Biochemist: The target is an SCP2 sterol-binding domain-containing protein from Alphaproteobacteria.

Its sequence is: MPVDQLTDQVRQRVTYAGAFGGRIKLDLNGEGTILLDGASAPPQVSNDDADSDATVKMSMDTLRGLLDGTQDPTLAFMTGKIKVDGSMGYAMKLASLLEE

The starting minibinder is: PSIREQIEALLPVGARLFGDNKKYQKIIRNLAKVDSEAGDDEEILRNVLTLAKATYDEVKASQ

Modelled complex:
């Protein structure tokens, strides 16, 4: 239920985004996975646990804060609330997508 | 060189090369906030360095 709600919000955020040519996986600290597949526009969003160019790990609370604008993604990364495995470029793309 | 020394070498160069780029200035502001609270926490400093390098590369590529 909470993961489904967060997934819908992420999907809304990328509704008008262009393709970015890769896959970004959002790992909610084991509570669920949100995959952004940027092969097409708009990027396709699912809960598939597939291979990705970047895996971005955070708590559901951190993701909620990113989506509602109460958590600065730069500060969250610096303080360890966000962990990145793989491409930092795609991780920064994810942060940009979620800010608006 | 230490992680702090690497950060101190990179940030002034980026500020000089990219002027008042908003993404870069945000890193500087957040570093000041973190630095006053965290001091020499190595994990935080590594995260800062990682982000600074990635942002430097992104801004350079966009110019």
């Amino acid at each position: 239920m909470p993961v489904d709600q967060l997934t819908d919000q992420v999907r809304q955020r990328v509704t008008y985004a262009g393709a970015f040519g890769g896959r970004i996986k959002l790992d909610l600290n084991g509570e669920g996975t949100i995959l952004l597949d940027g092969a097409s526009a708009p990027p396709q969003v699912s809960n598939d646990d597939a291979d990705s160019d970047a895996t971005v790990k955070m708590s559901m609370d951190t993701l909620r804060g990113l989506l509602d604008g109460t958590q600065d993604p730069t500060l969250a990364f610096m303080t360890g609330k966000i962990k990145v495995d793989g491409s930092m470029g795609y991780a920064m793309k994810l942060a940009s997508l979620l800010e608006e | 060189p230490s992680i702090r020394e690497q950060i101190e070498a990179l940030l002034p160069v980026g500020a000089r090369l990219f002027g008042d780029n908003k993404k870069y200035q945000k890193i500087i502001r957040n570093l000041a906030k973190v630095d006053s609270e965290a001091g020499d926490d190595e994990e935080i400093l590594r995260n800062v360095l990682t982000l600074a390098k990635a942002t430097y590369d992104e801004v350079k590529a966009s110019q």

All structures here are predicted, and the binding outcomes are computed from them rather than measured.

Is my colleague right that the binder's E43L/L51A variant binds more poorly than the starting sequence?

Structural biologist: Yes, predicted binding is weaker. In the parent sequence's third helix, E43 forms a salt bridge with target K83, and L51 nestles against target T74, F77, M78 and M92. The variant cannot be placed reliably. Losing either the charge or the hydrophobic bulk could be responsible.

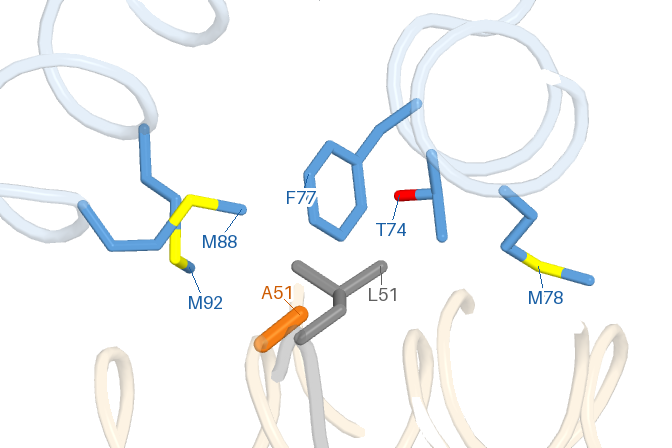
L51A beside target T74, F77, M78, M88 and M92, with the old side chain gray, the new one orange and target residues blue. These views use one predicted model apiece and draw its polar contacts as dashes; the text goes by what most predictions agree on, which may be fewer bonds.

Biochemist: Could A32V boost affinity for the target?

Structural biologist: Yes, it is predicted to, and it joins the parent sequence. Neither side chain at this second-helix position holds a target contact, so the effect is probably indirect. Binder N30 shifts its packing from target M78 to L75, while binder E58 loses its packing against target M92.

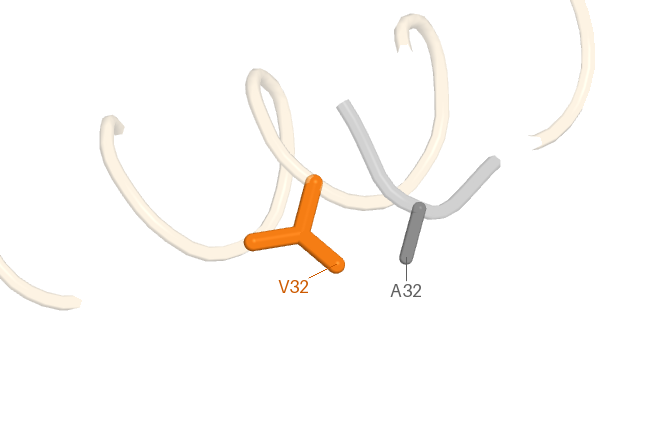
A32V, with no target residue close enough to draw.

Biochemist: How does D57E fare against the parent sequence?

Structural biologist: About equally in the predictions, so D57 stays. This third-helix substitution lengthens the side chain and keeps its charge, and neither version consistently reaches the target.

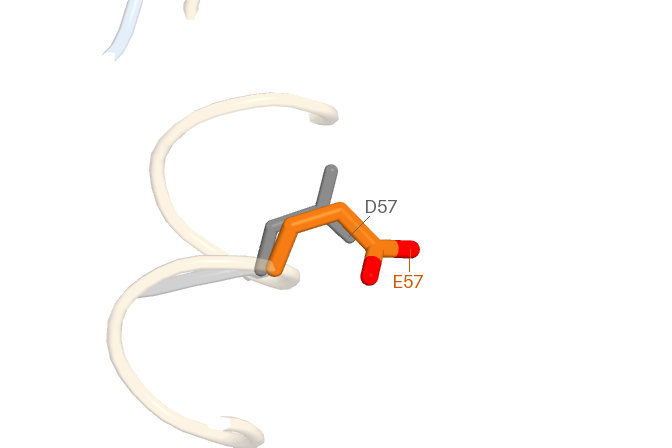
D57E, with no target residue within drawing range.

Biochemist: Would I44L/N47Y help or hurt the interaction?

Structural biologist: It is predicted to hurt badly. In the third helix, I44 only grazes target M78, but N47 packs against target F77 and M78 and hydrogen-bonds to their backbone. The variant has no dependable binding mode. Tyrosine may be too large to reproduce those bonds, though its effect isn't isolated.

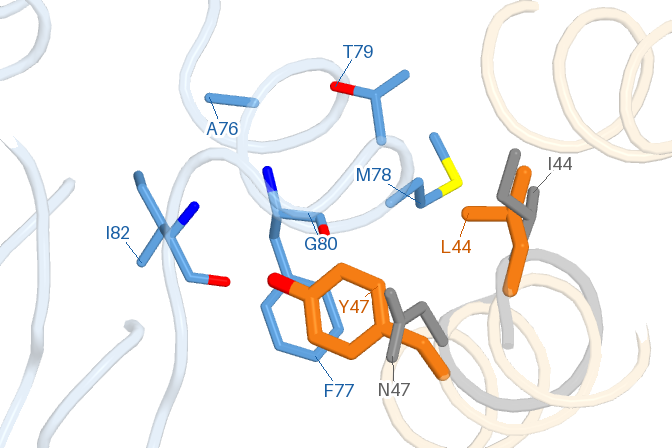
I44L/N47Y laid onto the parent sequence's pose, near target F77, M78, T79 and G80.

Biochemist: Judge I44V: does binding drop?

Structural biologist: No, computed binding holds steady, and I44 stays. Valine brushes target M78 just as isoleucine does, suggesting that this peripheral position can spare a carbon.

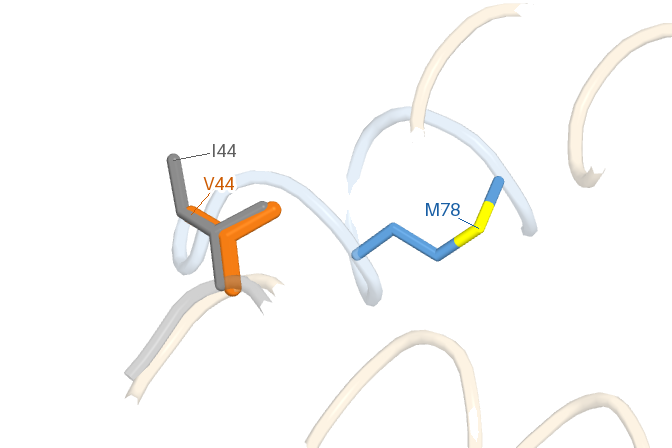
I44V beside target M78.

Biochemist: My colleague thinks A54L binds more poorly than the parent sequence. Do you agree?

Structural biologist: Yes, far more poorly, by prediction. A54, in the third helix, rests against target M88, and with leucine no convincing complex emerges. The space probably fits a methyl group and little more.

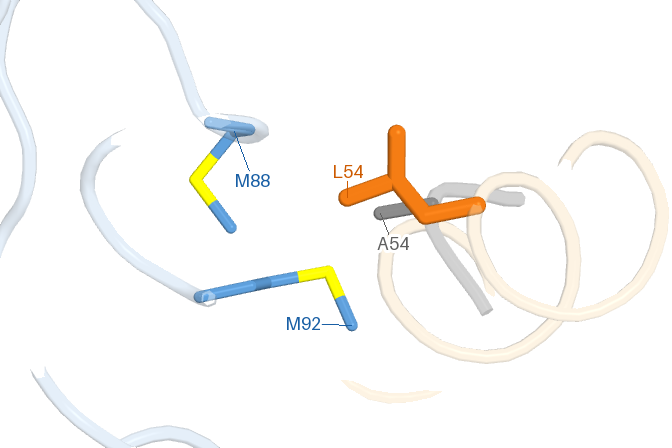
A54L beside target M88 and M92.

Biochemist: Could F18A strengthen binding?

Structural biologist: Yes, the predicted gain is large, and it is carried forward. Neither residue at this first-helix position steadily touches the target, so contacts don't explain it. Removing the ring might let the binder's helices settle differently.

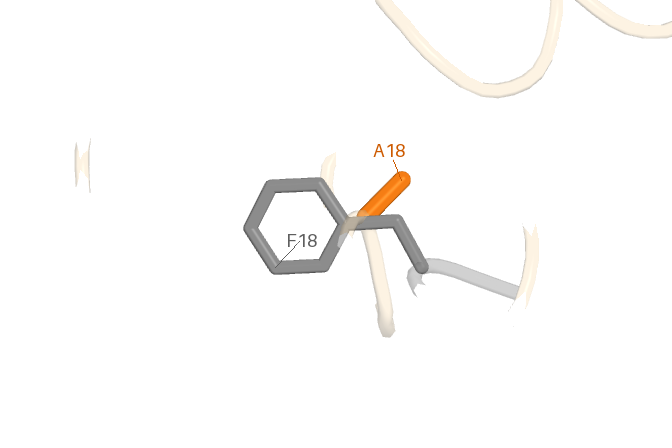
F18A, with no target residue near enough to show.

Biochemist: Briefly, how does L31M compare with the parent sequence?

Structural biologist: It fares far worse in the model. L31, in the second helix, lies against target M78, whereas the variant's placement is uncertain. Methionine is also hydrophobic, but its longer, flexible chain may fit poorly in these surroundings.

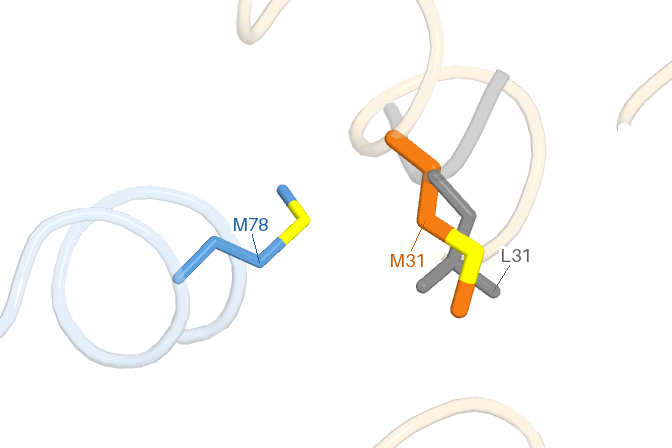
L31M beside target M78.

Biochemist: Would E58D help or hurt?

Structural biologist: Neither, really, in the predictions, so E58 stays. In the current parent sequence this third-helix residue leans on target M92, and the shorter aspartate does too, so its exact reach seems unimportant.

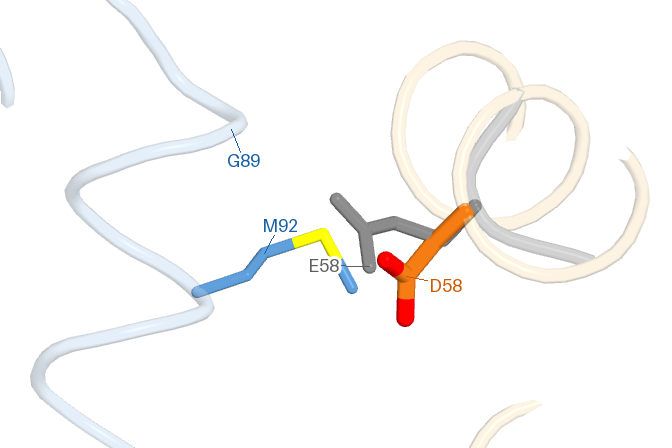
E58D beside target G89 and M92.

Biochemist: What is your verdict on L31V: does binding drop?

Structural biologist: Yes, predicted binding drops sharply. Valine still meets target M78, so no lost contact accounts for it. Its shorter, beta-branched side chain may fill the space less well or suit the helix less.

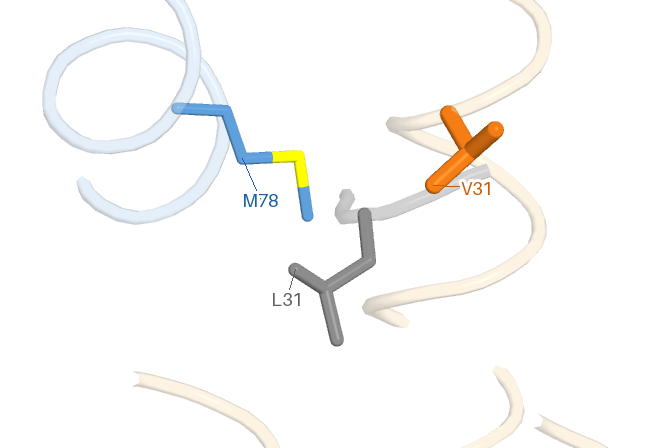
L31V beside target M78, with the old binder laid onto the new pose.

Biochemist: Is it true, as my colleague suspects, that A54K weakens binding?

Structural biologist: Yes, the computed loss is large. Alanine touches target M88, while lysine reaches both M88 and M92. More contact need not help: a long, charged side chain probably crowds this nonpolar patch.

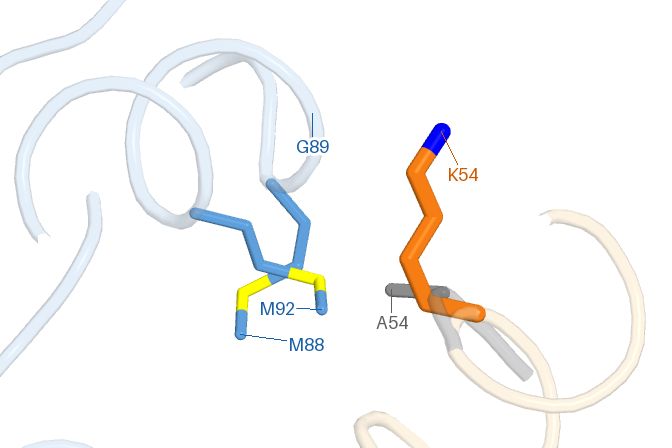
A54K beside target M88, G89 and M92.

Biochemist: Could G14L/L31M raise affinity?

Structural biologist: Yes, predicted binding improves, and both substitutions enter the parent sequence. Position 14, in the first helix, has no lasting target contact before or after, and M31 meets target M78 as leucine does. Since L31M alone does much worse, G14L appears to make the difference, perhaps by stabilizing its helix or repacking the binder around methionine.

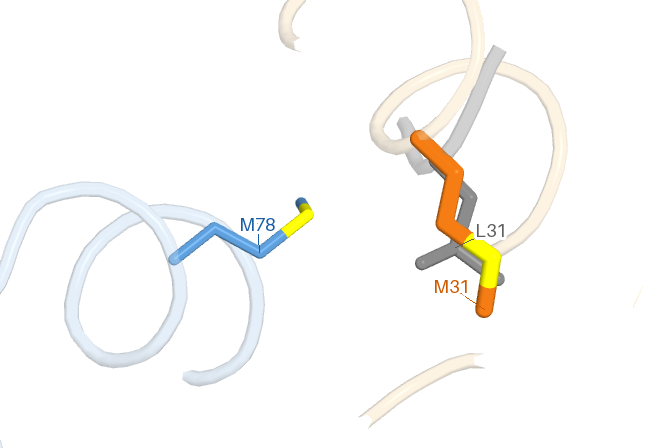
L31M from the G14L/L31M variant, beside target M78.

Biochemist: How does V48A fare against that parent sequence?

Structural biologist: Worse, as modelled. Both side chains contact target M78 from the third helix, but alanine presumably covers less of that hydrophobic residue.

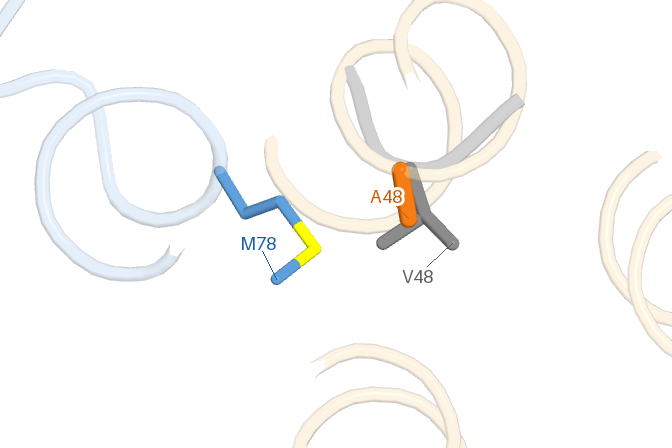
V48A beside target M78.

Biochemist: Would A54M/E58Y help or hurt?

Structural biologist: It is expected to hurt greatly. Binder A54 sits against target M88 and binder E58 skims target M92, but the variant finds no reliable pose. Crowding at 54 would match the leucine and lysine results, although tyrosine may contribute.

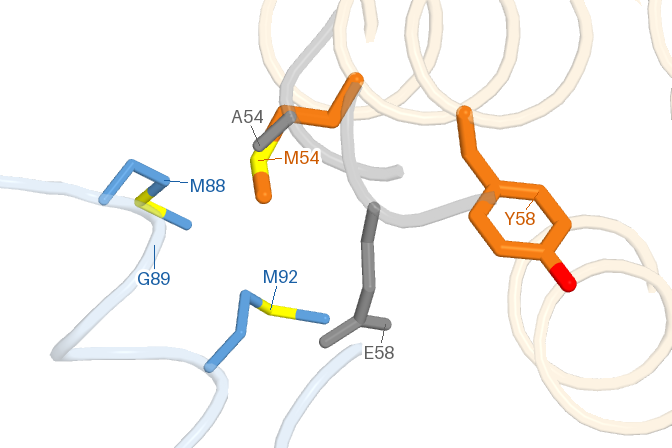
A54M/E58Y beside target M88, G89 and M92.

Biochemist: Judge L51V: does binding fall?

Structural biologist: Yes, steeply in the prediction. Leucine spans target T74, F77 and M78, while valine misses T74. Binder N30 also loses its hydrogen bond to target T74 and its contact with L75, although binder N47 gains packing against target F77. Leucine's reach seems to seat the neighboring contacts too.

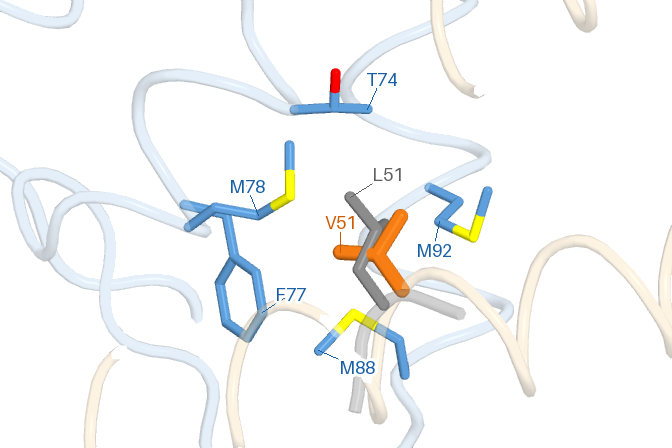
L51V beside target T74, F77, M78, M88 and M92.

Biochemist: My colleague expects N30D/A54G to bind more poorly. What is your opinion?

Structural biologist: The prediction agrees. From the second helix, N30 hydrogen-bonds to target D72 and T74. Aspartate keeps the contact with target L75 but loses those bonds and puts a negative charge beside D72. Glycine at 54 trades packing against target M88 for glancing contact with M88 and M92. Repulsion, lost packing or both could be responsible.

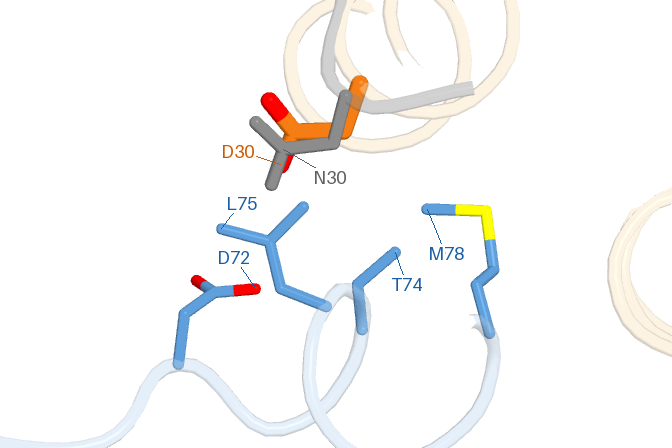
N30D beside target D72, T74, L75 and M78.

Biochemist: Could M31W boost binding?

Structural biologist: No, a large reduction is predicted. Tryptophan contacts target M78 as methionine does, but its rigid double ring may be too bulky to fit well.

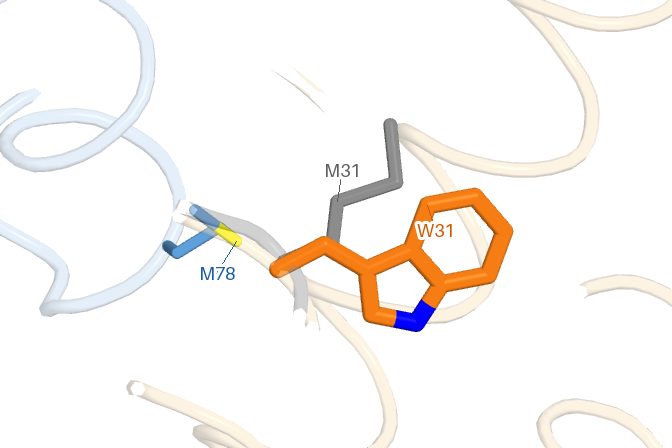
M31W beside target M78.

Biochemist: In short, how does N47W/V48I fare?

Structural biologist: Far worse, by computation. Binder N47 and V48 both touch target M78, and N47 bonds to the backbone of target F77 and M78. The variant has no trustworthy placement. As with N47Y, an aromatic ring may disrupt those bonds, but neither variant changes 47 alone.

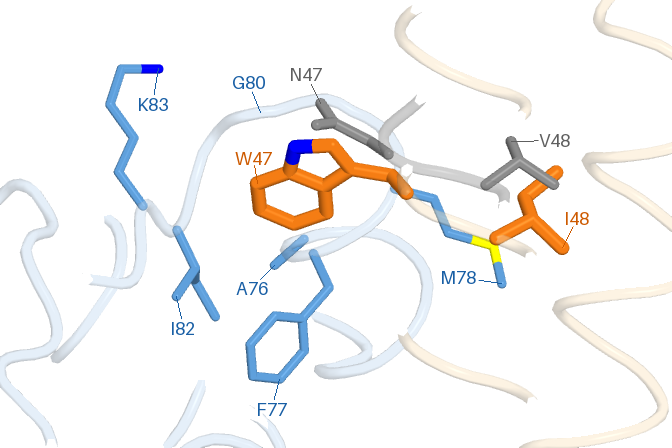
N47W/V48I near target F77, M78, G80 and K83.

Biochemist: Would K26A/E58A help or hurt?

Structural biologist: Neither, as predicted binding is comparable, and the parent sequence stays. K26A removes a second-helix salt bridge to target D72, while position 58 only brushes target M92 either way. That bridge seems dispensable, perhaps because water competes for the charges.

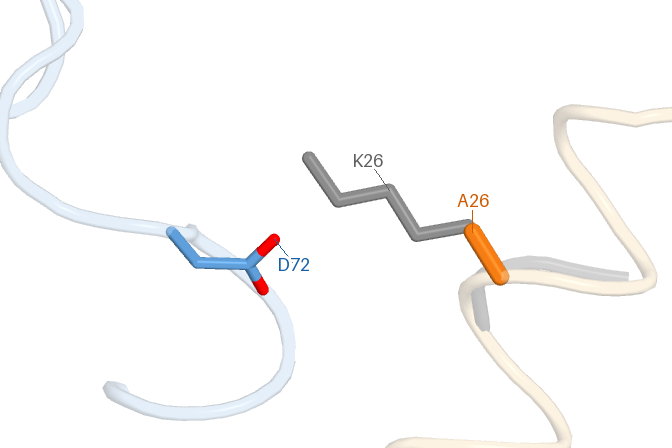
K26A beside target D72.

Biochemist: Which design is best overall?

Structural biologist: The one carrying G14L/F18A/L31M/A32V, predicted to bind far better than the start, with a confidently modelled interface.

Its sequence is: PSIREQIEALLPVLARLAGDNKKYQKIIRNMVKVDSEAGDDEEILRNVLTLAKATYDEVKASQ

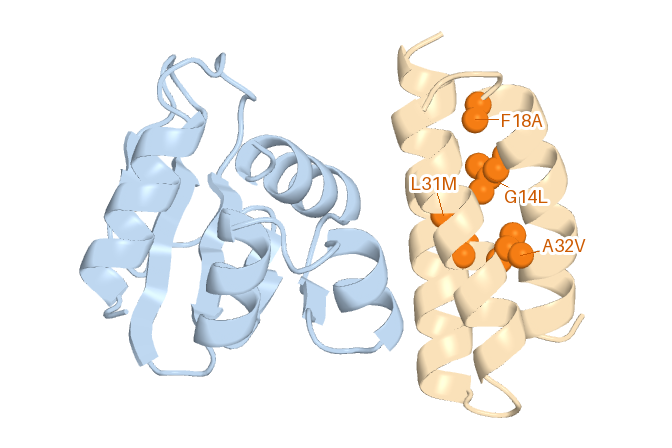
The whole final complex, with the target pale blue, the binder pale orange and side chains that differ from the start as orange spheres.

Biochemist: So what does this target want from a binder?

Structural biologist: The predictions favor medium-sized hydrophobic side chains around target M78, supplied by binder M31, V34, V48 and L51. Binder I27 and L51 cover target T74, and binder T50 lies against target F77 and M88. They favor leucine's reach at 51 and a small alanine at 54, facing target M88.

Among polar contacts, they favor keeping binder N47 for the backbone of target F77 and M78, binder N30 for target D72 and T74, and possibly binder E43 for target K83, though each is only changed alongside another residue. Away from the interface, they favor A18, V32 and, together with M31, L14.

They disfavor bulk at binder position 54, shrinking 48 or 51, valine or tryptophan at 31, and M31 without L14. Aromatics at 47 and negative charge at 30 are probably also best avoided. Positions 44, 57 and 58 tolerate conservative substitutions, and K26 appears optional.